# A nanobody against the arginine-rich face of a DUF3291 protein

An arginine, flanked in sequence by two more, sits on a helix at the centre of this site. The target is a DUF3291 domain-containing protein from Actinomycetota, and the binder is a nanobody. All structures and binding effects here are computed estimates that await experimental confirmation.

Target sequence: MTDTAPAYELAQVNIARLKHPLESAELKDFVDGLDPVNAVADASDGFVWRLRGDSGNATDVPVLGDEWMIVNMSVWRDPEALEAFMYRGLHRELLARRREFFERLQEAVTALWWVPAGHRPAVAEAEDRLLHLRAHGPTPYAFTLRAPFAPGEAAAVSRSA

Starting nanobody: QVQLQESGGGLVQPGGSLRLSCAASGSGLDFYFLGWYRQAPGKQREQVATIFTDGSTYYADSVKGRFTISRDNAKNTVYLQMNSLKPEDTAVYYCNAEDPFDYSEESDSWGQGTQVTVSS

A model of the two together, with the target as the first chain:
């Protein structure tokens, strides 16, 4: 029996702007929730990879030139797998309290894009995709769960531009 | 895509009560946080109350203890019970569906609004 691996995997980035320092009392519950949330993601059907560092998503790695921004980035088999984790198995208590932790931004803070299987996106790649989404709306280059694109549609906009 | 339609606004005396309703429909409705915002003349829109998918709630300090948000899942309707109304509560009240995946203003869905006026 031969299993067929996908040619493309779905990358996802989410950024958030902190209201307070990560070590503050105001952010303690958010920080304490990171490991449990990541454990749920790691065990989810269709999970492939997530960005990891010393703290995982610390503010000492600037995003969009803003030291108060943190990044959460992952790779999934397909949009259905990501959606199942985000909407059915998501840790609702921390999500419900996001106003305590994060500033509400005007523009989109989440972007999706297809990558070749095995590719692990860097933060700079994710920034480019998010900025493209903000400038153009959803396209095959960068999109949202509400306006998805198939991998074939995305292949024409590879880095060779 | 979520469509939202508010009702129940009107004129009421200080100390009175109103109940706002928001009928929600569309695909993926179960994914959204539902809630109420308000905008008074000359002010920015502010969050009033949110009900999350697990039934937990959030209230702005200015309304805590006076307003209650609730949801009827069978009708896909969210309610805002407003008691002990004050002139400061005068505003257009908007129903809102908030995308939990994207914490930004542009990813939200909004109703058209319903006027609440608290005056003698």
């Amino acid at each position: 029996m031969t299993d067929t691996a996908p040619a493309y995997e779905l990358a996802q980035v989410n950024i958030a702007r902190l209201k307070h320092p990560l070590e503050s009392a105001e952010l303690k519950d958010f920080v304490d929730g990171l490991d449990p949330v990541n454990a749920v993601a790691d065990a989810s059907d269709g999970f492939v990879w997530r960005l990891r560092g010393d703290s995982g998503n610390a503010t000492d790695v600037p995003v969009l030139g803003d030291e108060w921004m943190i990044v959460n980035m992952s790779v999934w088999r397909d949009p259905e797998a990501l959606e199942a984790f985000m909407y059915r198995g998501l840790h609702r208590e921390l999500l419900a309290r996001r106003r305590e932790f994060f500033e509400r931004l005007q523009e989109a803070v989440t972007a999706l894009w297809w990558v070749p299987a095995g590719h692990r996106p860097a933060v700079a790649e994710a920034e480019d995709r998010l900025l493209h989404l903000r400038a153009h709306g959803p396209t095959p280059y960068a999109f949202t769960l509400r306006a998805p694109f198939a991998p074939g549609e995305a292949a024409a906009v590879s880095r060779s531009a | 895509q979520v469509q939202l339609q508010e009702s129940g606004g009107g004129l009421v005396q200080p100390g009175g009560s109103l109940r706002l309703s928001c009928a929600a429909s569309g695909s993926g409705l179960d994914f959204y946080f539902l809630g109420w915002y308000r905008q008074a003349p000359g002010k920015q829109r502010e969050q009033v109350a949110t009900i999350f998918t697990d039934g937990s709630t959030y209230y702005a300090d200015s309304v805590k203890g006076r307003f209650t948000i609730s949801r009827d899942n069978a009708k896909n309707t969210v309610y805002l019970q407003m008691n002990s109304l004050k002139p400061e509560d005068t505003a257009v009240y908007y129903c809102n569906a908030e995308d939990p995946f994207d914490y930004s203003e542009e990813s939200d869905s909004w109703g058209q609004g319903t006027q609440v006026t608290v005056s003698s």

Numbering is sequential along each chain and follows no antibody scheme. Each variant is built on the template, the best design so far. Mutated residues belong to the binder, and their contact partners belong to the target.

## The helical face and its neighbouring loop

In Tyr32Trp/Pro100Glu/Phe101Leu, the original Tyr32 hydrogen-bonds to Arg146, Pro100 rests on Tyr87, and Phe101 fills a largely hydrophobic patch including Met86, Tyr87 and Leu145. Predicted affinity comes out far behind the template's. No reliable pose emerges, so the responsible mutation cannot be identified.

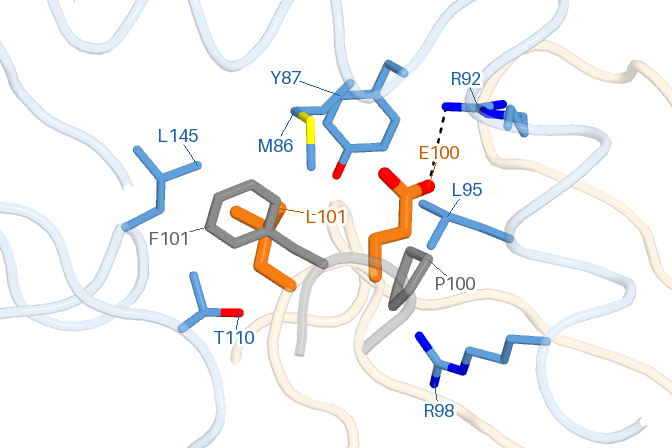
Phe101Leu and Pro100Glu near target Met86, Tyr87 and Leu145, with old side chains gray, new ones orange and target residues blue. Here and below, any dashes link polar atoms that lie close in one sampled model; some don't hold up in repeat predictions, and the text doesn't count them.

Phe52Val/Asp99Pro alters a ring lying against Ala96 and a residue with a backbone hydrogen bond to Arg98. Here the pair lowers predicted binding. The placement is uncertain, though proline may constrain CDR3 awkwardly.

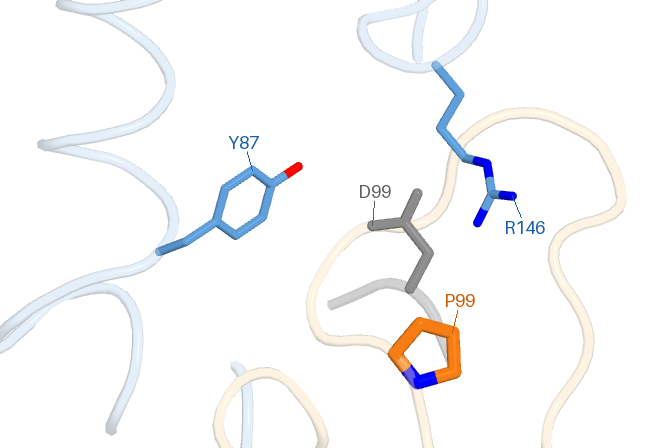
Asp99Pro with target Tyr87 and Arg146.

Phe33Ser/Ser104Tyr replaces a ring touching Leu95 and a serine that grazes the loop from Arg104 to Ala108. This binder is predicted to engage less tightly than the template. Tyr104 lies along that loop, but Ser33 has no stable partner and binder Asp54 loses its salt bridge to Arg92. The losses apparently outweigh the added packing.

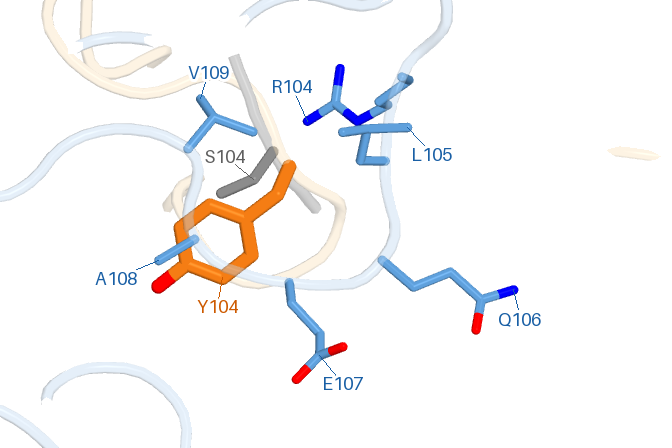
Ser104Tyr beside the target loop from Arg104 to Val109.

In Asp102Glu/Glu105Asn, Asp102 starts out hydrogen-bonded to the Val109 backbone, while Glu105 pairs backbone to backbone with Leu105. The result is a weaker predicted binder. Both interactions survive and hydrogen bonds are added, while binder Glu106 slips off Glu107. The contacts do not readily explain the decline.

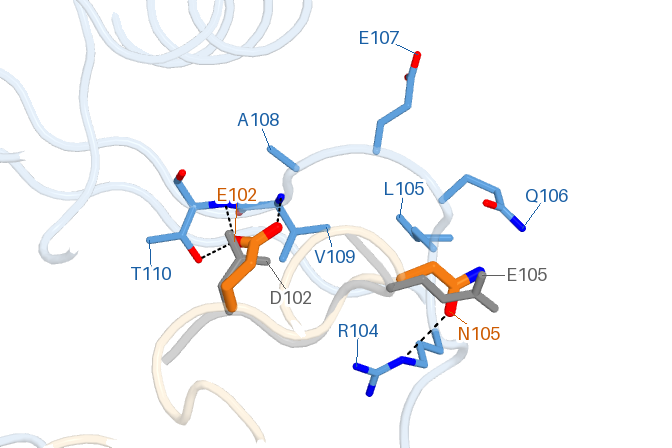
Asp102Glu and Glu105Asn along target Arg104 to Thr110.

Asp54Gln/Asp102Tyr/Glu106Val changes the salt-bridge partner of Arg92 and two acids that hydrogen-bond to the target loop's backbone. The prediction is much reduced binding. No dependable complex is obtained; removing three acids from a binder facing so many arginines is a plausible cause.

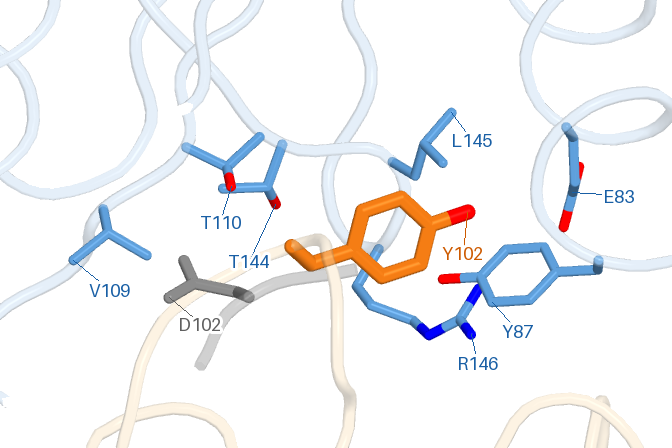
Asp102Tyr, laid onto the template's pose, near target Val109, Thr110 and Leu145.

## The arginines and the edges of the site

Phe33Tyr/Glu98Gln alters the ring on Leu95 and the glutamate that bridges Arg98, Arg99 and Arg104. Computed affinity falls far behind the template's, with no convincing pose. Glutamine has a similar shape but no charge, so lost salt bridges are a likely contributor.

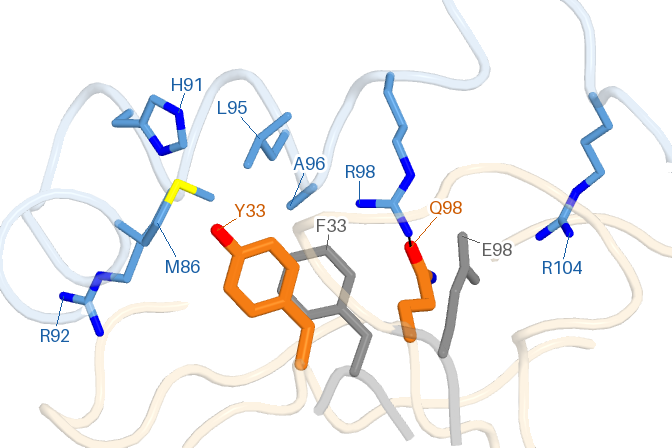
Phe33Tyr and Glu98Gln near target Leu95, Arg98 and Arg104.

In Asp30Arg/Pro100Ile/Tyr103Asn, Asp30 has no regular partner, Pro100 touches Tyr87 and Arg98, and Tyr103 lies against Arg98, Arg99 and Arg104. Here the mutations raise predicted binding greatly, and the variant becomes the template. Arg30 forms a salt bridge with Glu83, Ile100 keeps the proline's contacts, and Asn103 hydrogen-bonds to Arg104. Matching the acidic edge of the site probably helps, although the three effects cannot be separated.

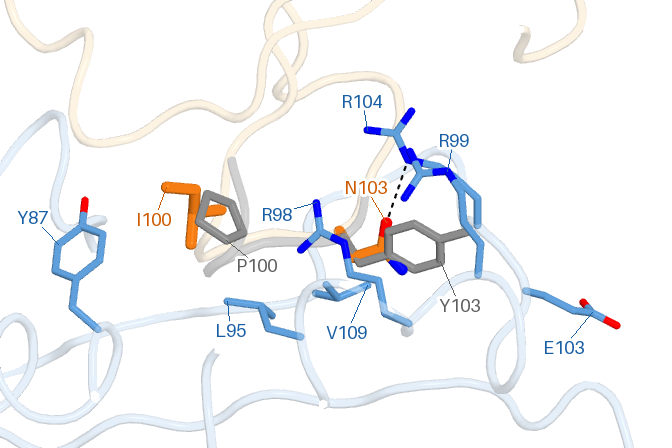
Tyr103Asn and Pro100Ile among target Tyr87, Arg98, Arg99 and Arg104.

Thr53Tyr/Asp108Glu changes a threonine that brushes Arg92 and an aspartate paired with Arg104. This binder is predicted to engage more tightly than the template and replaces it. Glu108 bridges Arg99 as well as Arg104, presumably through its longer reach. Tyr53 has no consistent contact in this model, so its contribution is unclear.

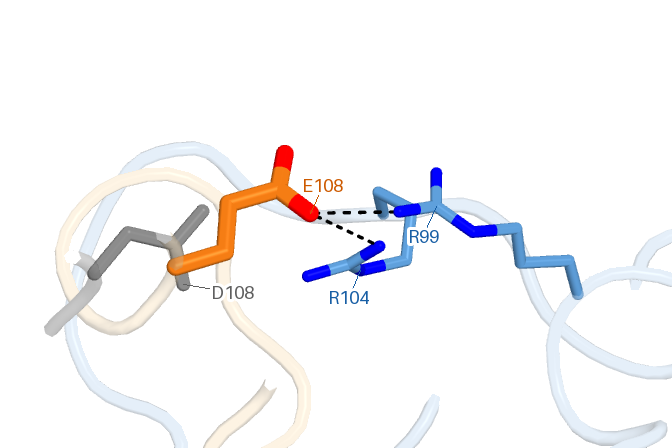
Asp108Glu with target Arg99 and Arg104.

Tyr32Glu/Tyr58Asp exchanges two rings for acids: Tyr32 meets Arg146, and Tyr58 covers Glu93, Ala96 and Arg97. The variant is a far weaker predicted binder. Glu32 does form a salt bridge with Arg146, but Asp58 hardly reaches the helix, and binder Phe52 leaves Leu95 and Ala96. Added charge seems a poor substitute for aromatic packing.

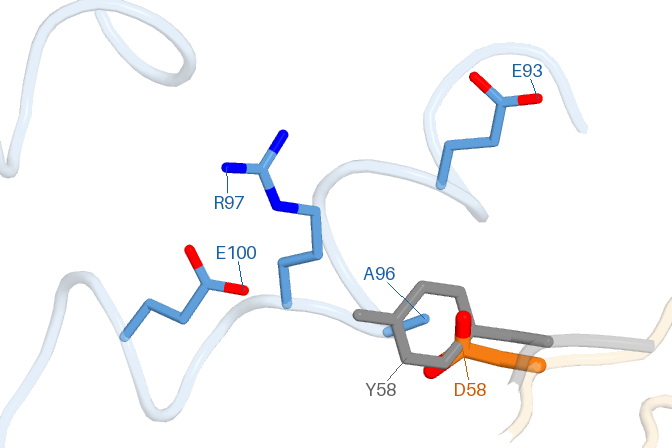
Tyr58Asp near target Glu93, Ala96, Arg97 and Glu100.

Glu98Lys/Ser104Tyr alters the glutamate among the arginines and a serine that now has a backbone hydrogen bond to Arg104. The prediction is sharply reduced binding. No pose can be trusted, but lysine would be expected to repel the arginines that glutamate attracts.

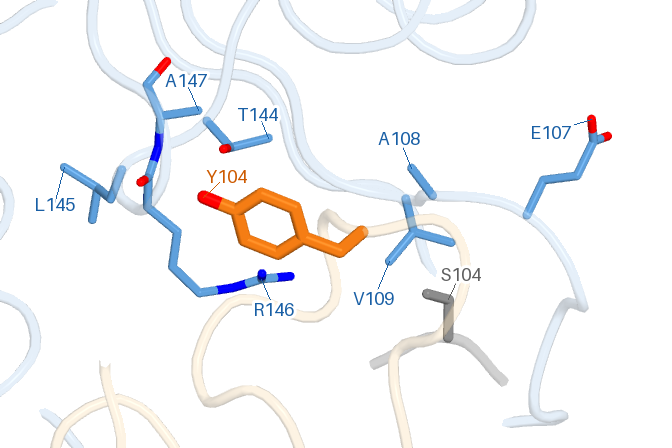
Ser104Tyr, laid onto the template's pose, near target Glu107, Ala108 and Arg146.

## CDR3 along the loop, with CDR1 and CDR2 on the helices

In Ser104His/Glu105Tyr, the original residues make backbone hydrogen bonds to Arg104 and Leu105, respectively. Predicted affinity comes out far behind the template's. Tyr105 keeps its pairing, but His104 trades its bond for packing, and binder Asp102 loses its bond to the Thr110 backbone. Bulkier side chains may displace CDR3.

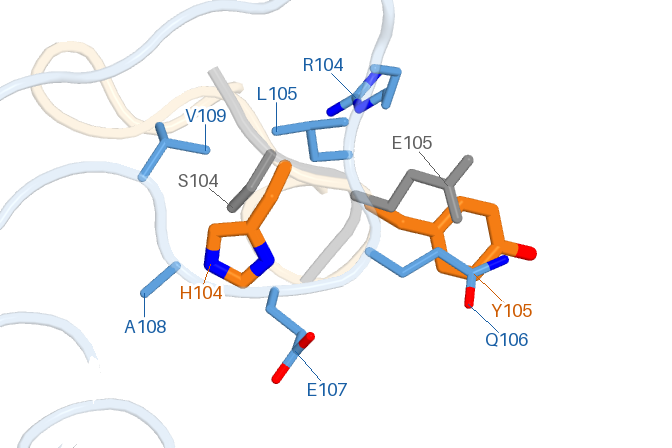
Ser104His and Glu105Tyr along target Arg104 to Val109.

Phe33Gln/Asn96Lys/Glu106Asp changes the ring on Leu95 and Arg98, an asparagine at the fringe of Arg99, and a glutamate bonded to the Gln106 and Ala108 backbones. Here predicted binding drops steeply. None of the new residues makes a firm contact, and binder Tyr37 releases Arg99. The hold on both helix and loop appears to loosen.

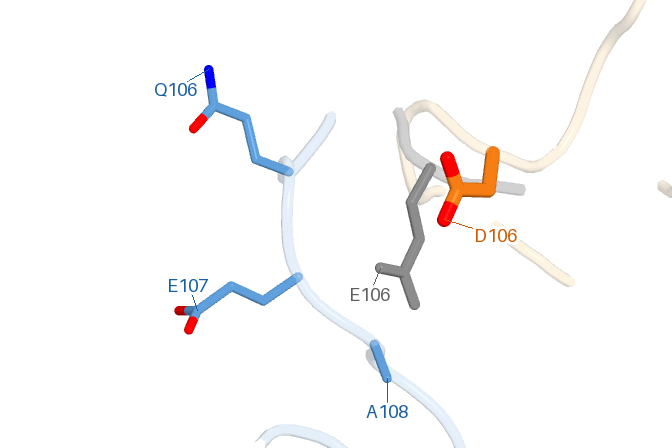
Glu106Asp with target Gln106, Glu107 and Ala108.

Arg30Lys/Ser104Thr makes conservative changes to the partners of Glu83 and Arg104. This binder is predicted to engage far less tightly than the template. Lys30 keeps a backbone hydrogen bond to Tyr87 but misses the salt bridge, and Thr104 loses the bond to Arg104. Geometry seems to matter as much as chemical class.

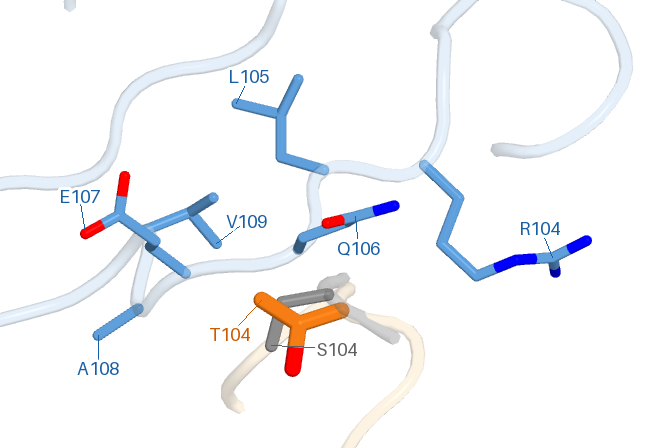
Ser104Thr beside target Arg104 to Val109.

In Phe52Met/Asp102Gln, Phe52 spans Arg92, Leu95 and Ala96, while Asp102 bonds to the Val109 and Thr110 backbones. The variant is a much weaker predicted binder. Gln102 preserves those bonds, but Met52 touches only Arg92, and binder Asn103 loses Arg104. A flexible chain probably covers the helix less well than a ring, and the missing charge may also count.

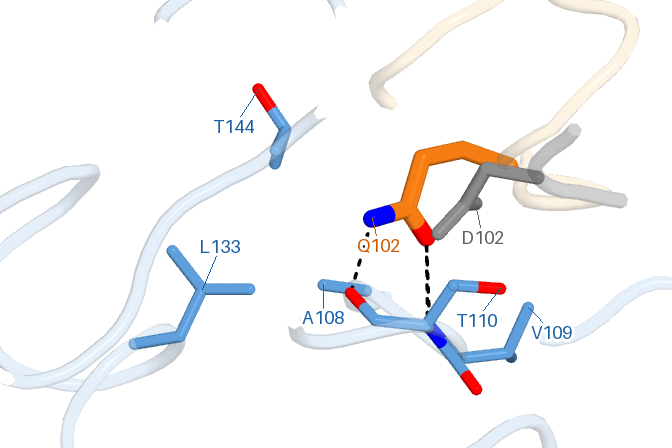
Asp102Gln near target Ala108, Val109 and Thr110.

## The Met86 patch and the polar rim

Thr50Val/Phe101Leu changes a threonine against Ala96 and the ring on Met86 and Leu145. The prediction is enhanced binding, and this variant becomes the template. Val50 offers Ala96 a wholly nonpolar surface. Leu101 keeps the hydrophobic contacts and the backbone hydrogen bond to Thr110 while adding one to Asn14, and binder Phe31 now reaches Met86. The smaller leucine may let the loop settle better. Its presence in the first variant, too, shows why a combined outcome cannot be assigned to each mutation.

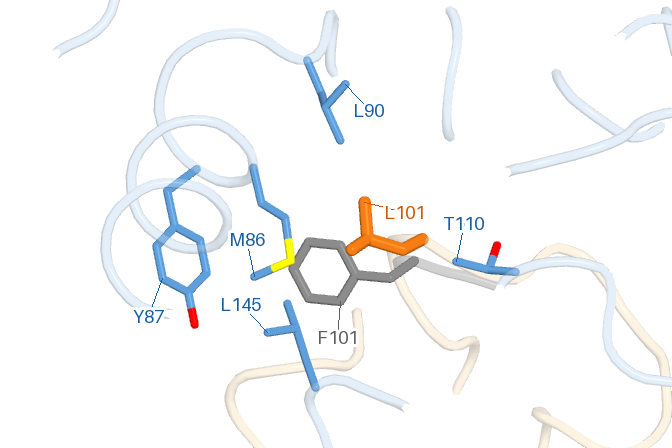
Phe101Leu among target Met86, Tyr87, Thr110 and Leu145.

In Asp99Gly/Glu105Asp/Glu106Lys, Asp99 contacts Arg98 and forms a salt bridge with Arg146, while both glutamates pair with the target loop's backbone. Computed affinity comes out far behind the template's. Asp105 gains a salt bridge to Arg104, but Gly99 loses contact and Lys106 loses its backbone bonds. CDR3 is probably less well anchored and too positive.

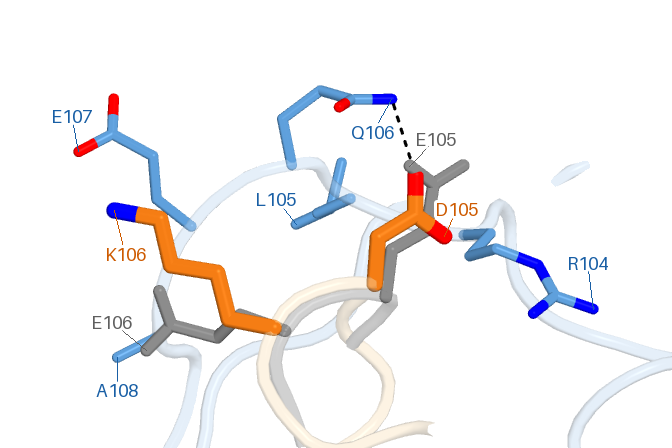
Glu105Asp and Glu106Lys along target Arg104 to Ala108.

Phe31Asp/Leu101Tyr replaces two residues that share Met86 and Leu145. Here the pair lowers predicted binding greatly. Asp31 sits close to the like-charged Glu83, Tyr101 swaps its backbone bonds for a hydrogen bond to Glu83, and binder Arg30 loses its salt bridge. Repulsion and lost hydrophobic packing are both plausible causes.

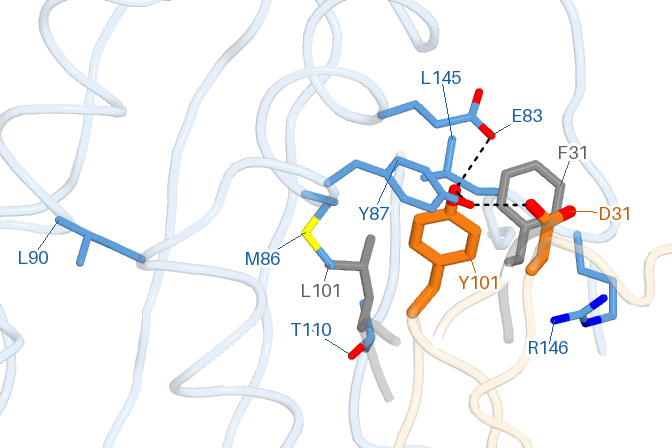
Leu101Tyr and Phe31Asp near target Glu83, Met86 and Leu145.

Asn96Lys/Ser104Asn alters the asparagine skimming Arg99 and the serine bonded to Arg104. This binder is predicted to engage far less tightly than the template. Lys96 brings positive charge near Arg99, which is probably repulsive, and Asn104 gives up the backbone bond.

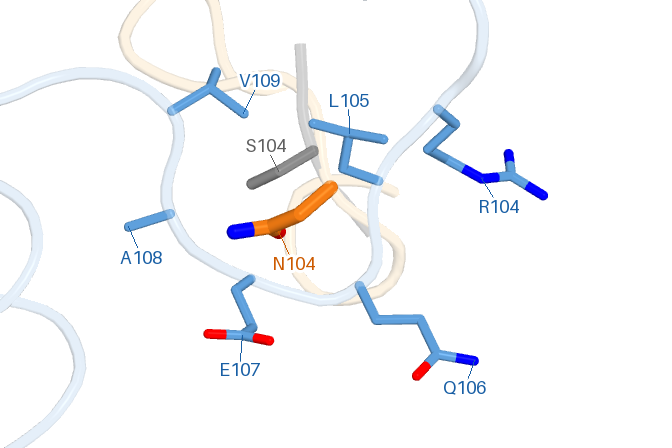
Ser104Asn beside target Arg104 to Val109.

## The whole interface

The best design carries Asp30Arg/Thr50Val/Thr53Tyr/Pro100Ile/Phe101Leu/Tyr103Asn/Asp108Glu and is predicted to bind far better than the starting nanobody. In its confidently modelled interface, binder Tyr53 also packs against and hydrogen-bonds to Tyr87 and Arg92.

Final nanobody: QVQLQESGGGLVQPGGSLRLSCAASGSGLRFYFLGWYRQAPGKQREQVAVIFYDGSTYYADSVKGRFTISRDNAKNTVYLQMNSLKPEDTAVYYCNAEDILDNSEESESWGQGTQVTVSS

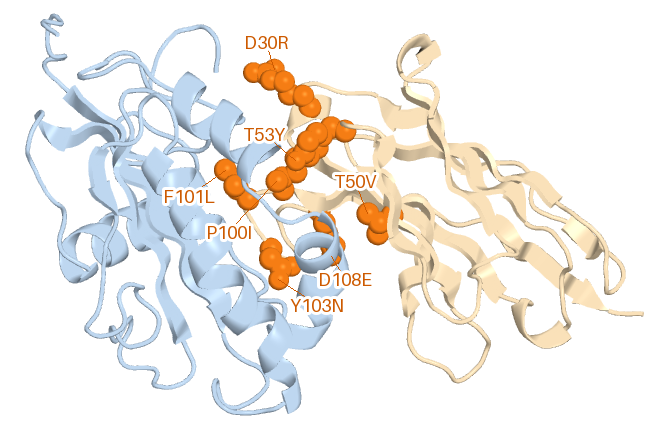
The final complex, with the target pale blue, the binder pale orange and side chains that differ from the start as orange spheres.

The predictions favor acids opposite the target's arginines: binder Glu98 and Glu108 at the Arg98, Arg99 and Arg104 cluster, Asp54 at Arg92, and Asp99 at Arg146. The target's Glu83 calls for the opposite charge, supplied by binder Arg30.

Between these charges, they favor nonpolar and aromatic cover. Binder Phe31, Ile100 and Leu101 gather around Met86, while Phe33, Val50, Phe52 and Tyr58 line the helix bearing Leu95 and Ala96, and Tyr32 meets Arg146. Along the target loop, binder Asp102, Asn103, Ser104, Glu105 and Glu106 maintain hydrogen bonds, many through the backbone.

Since every variant combines mutations, these preferences remain inferences. They argue against lysine near the arginine cluster, an acid beside target Glu83, trading the helix-facing rings for small or flexible side chains, and anything larger than serine at binder position 104.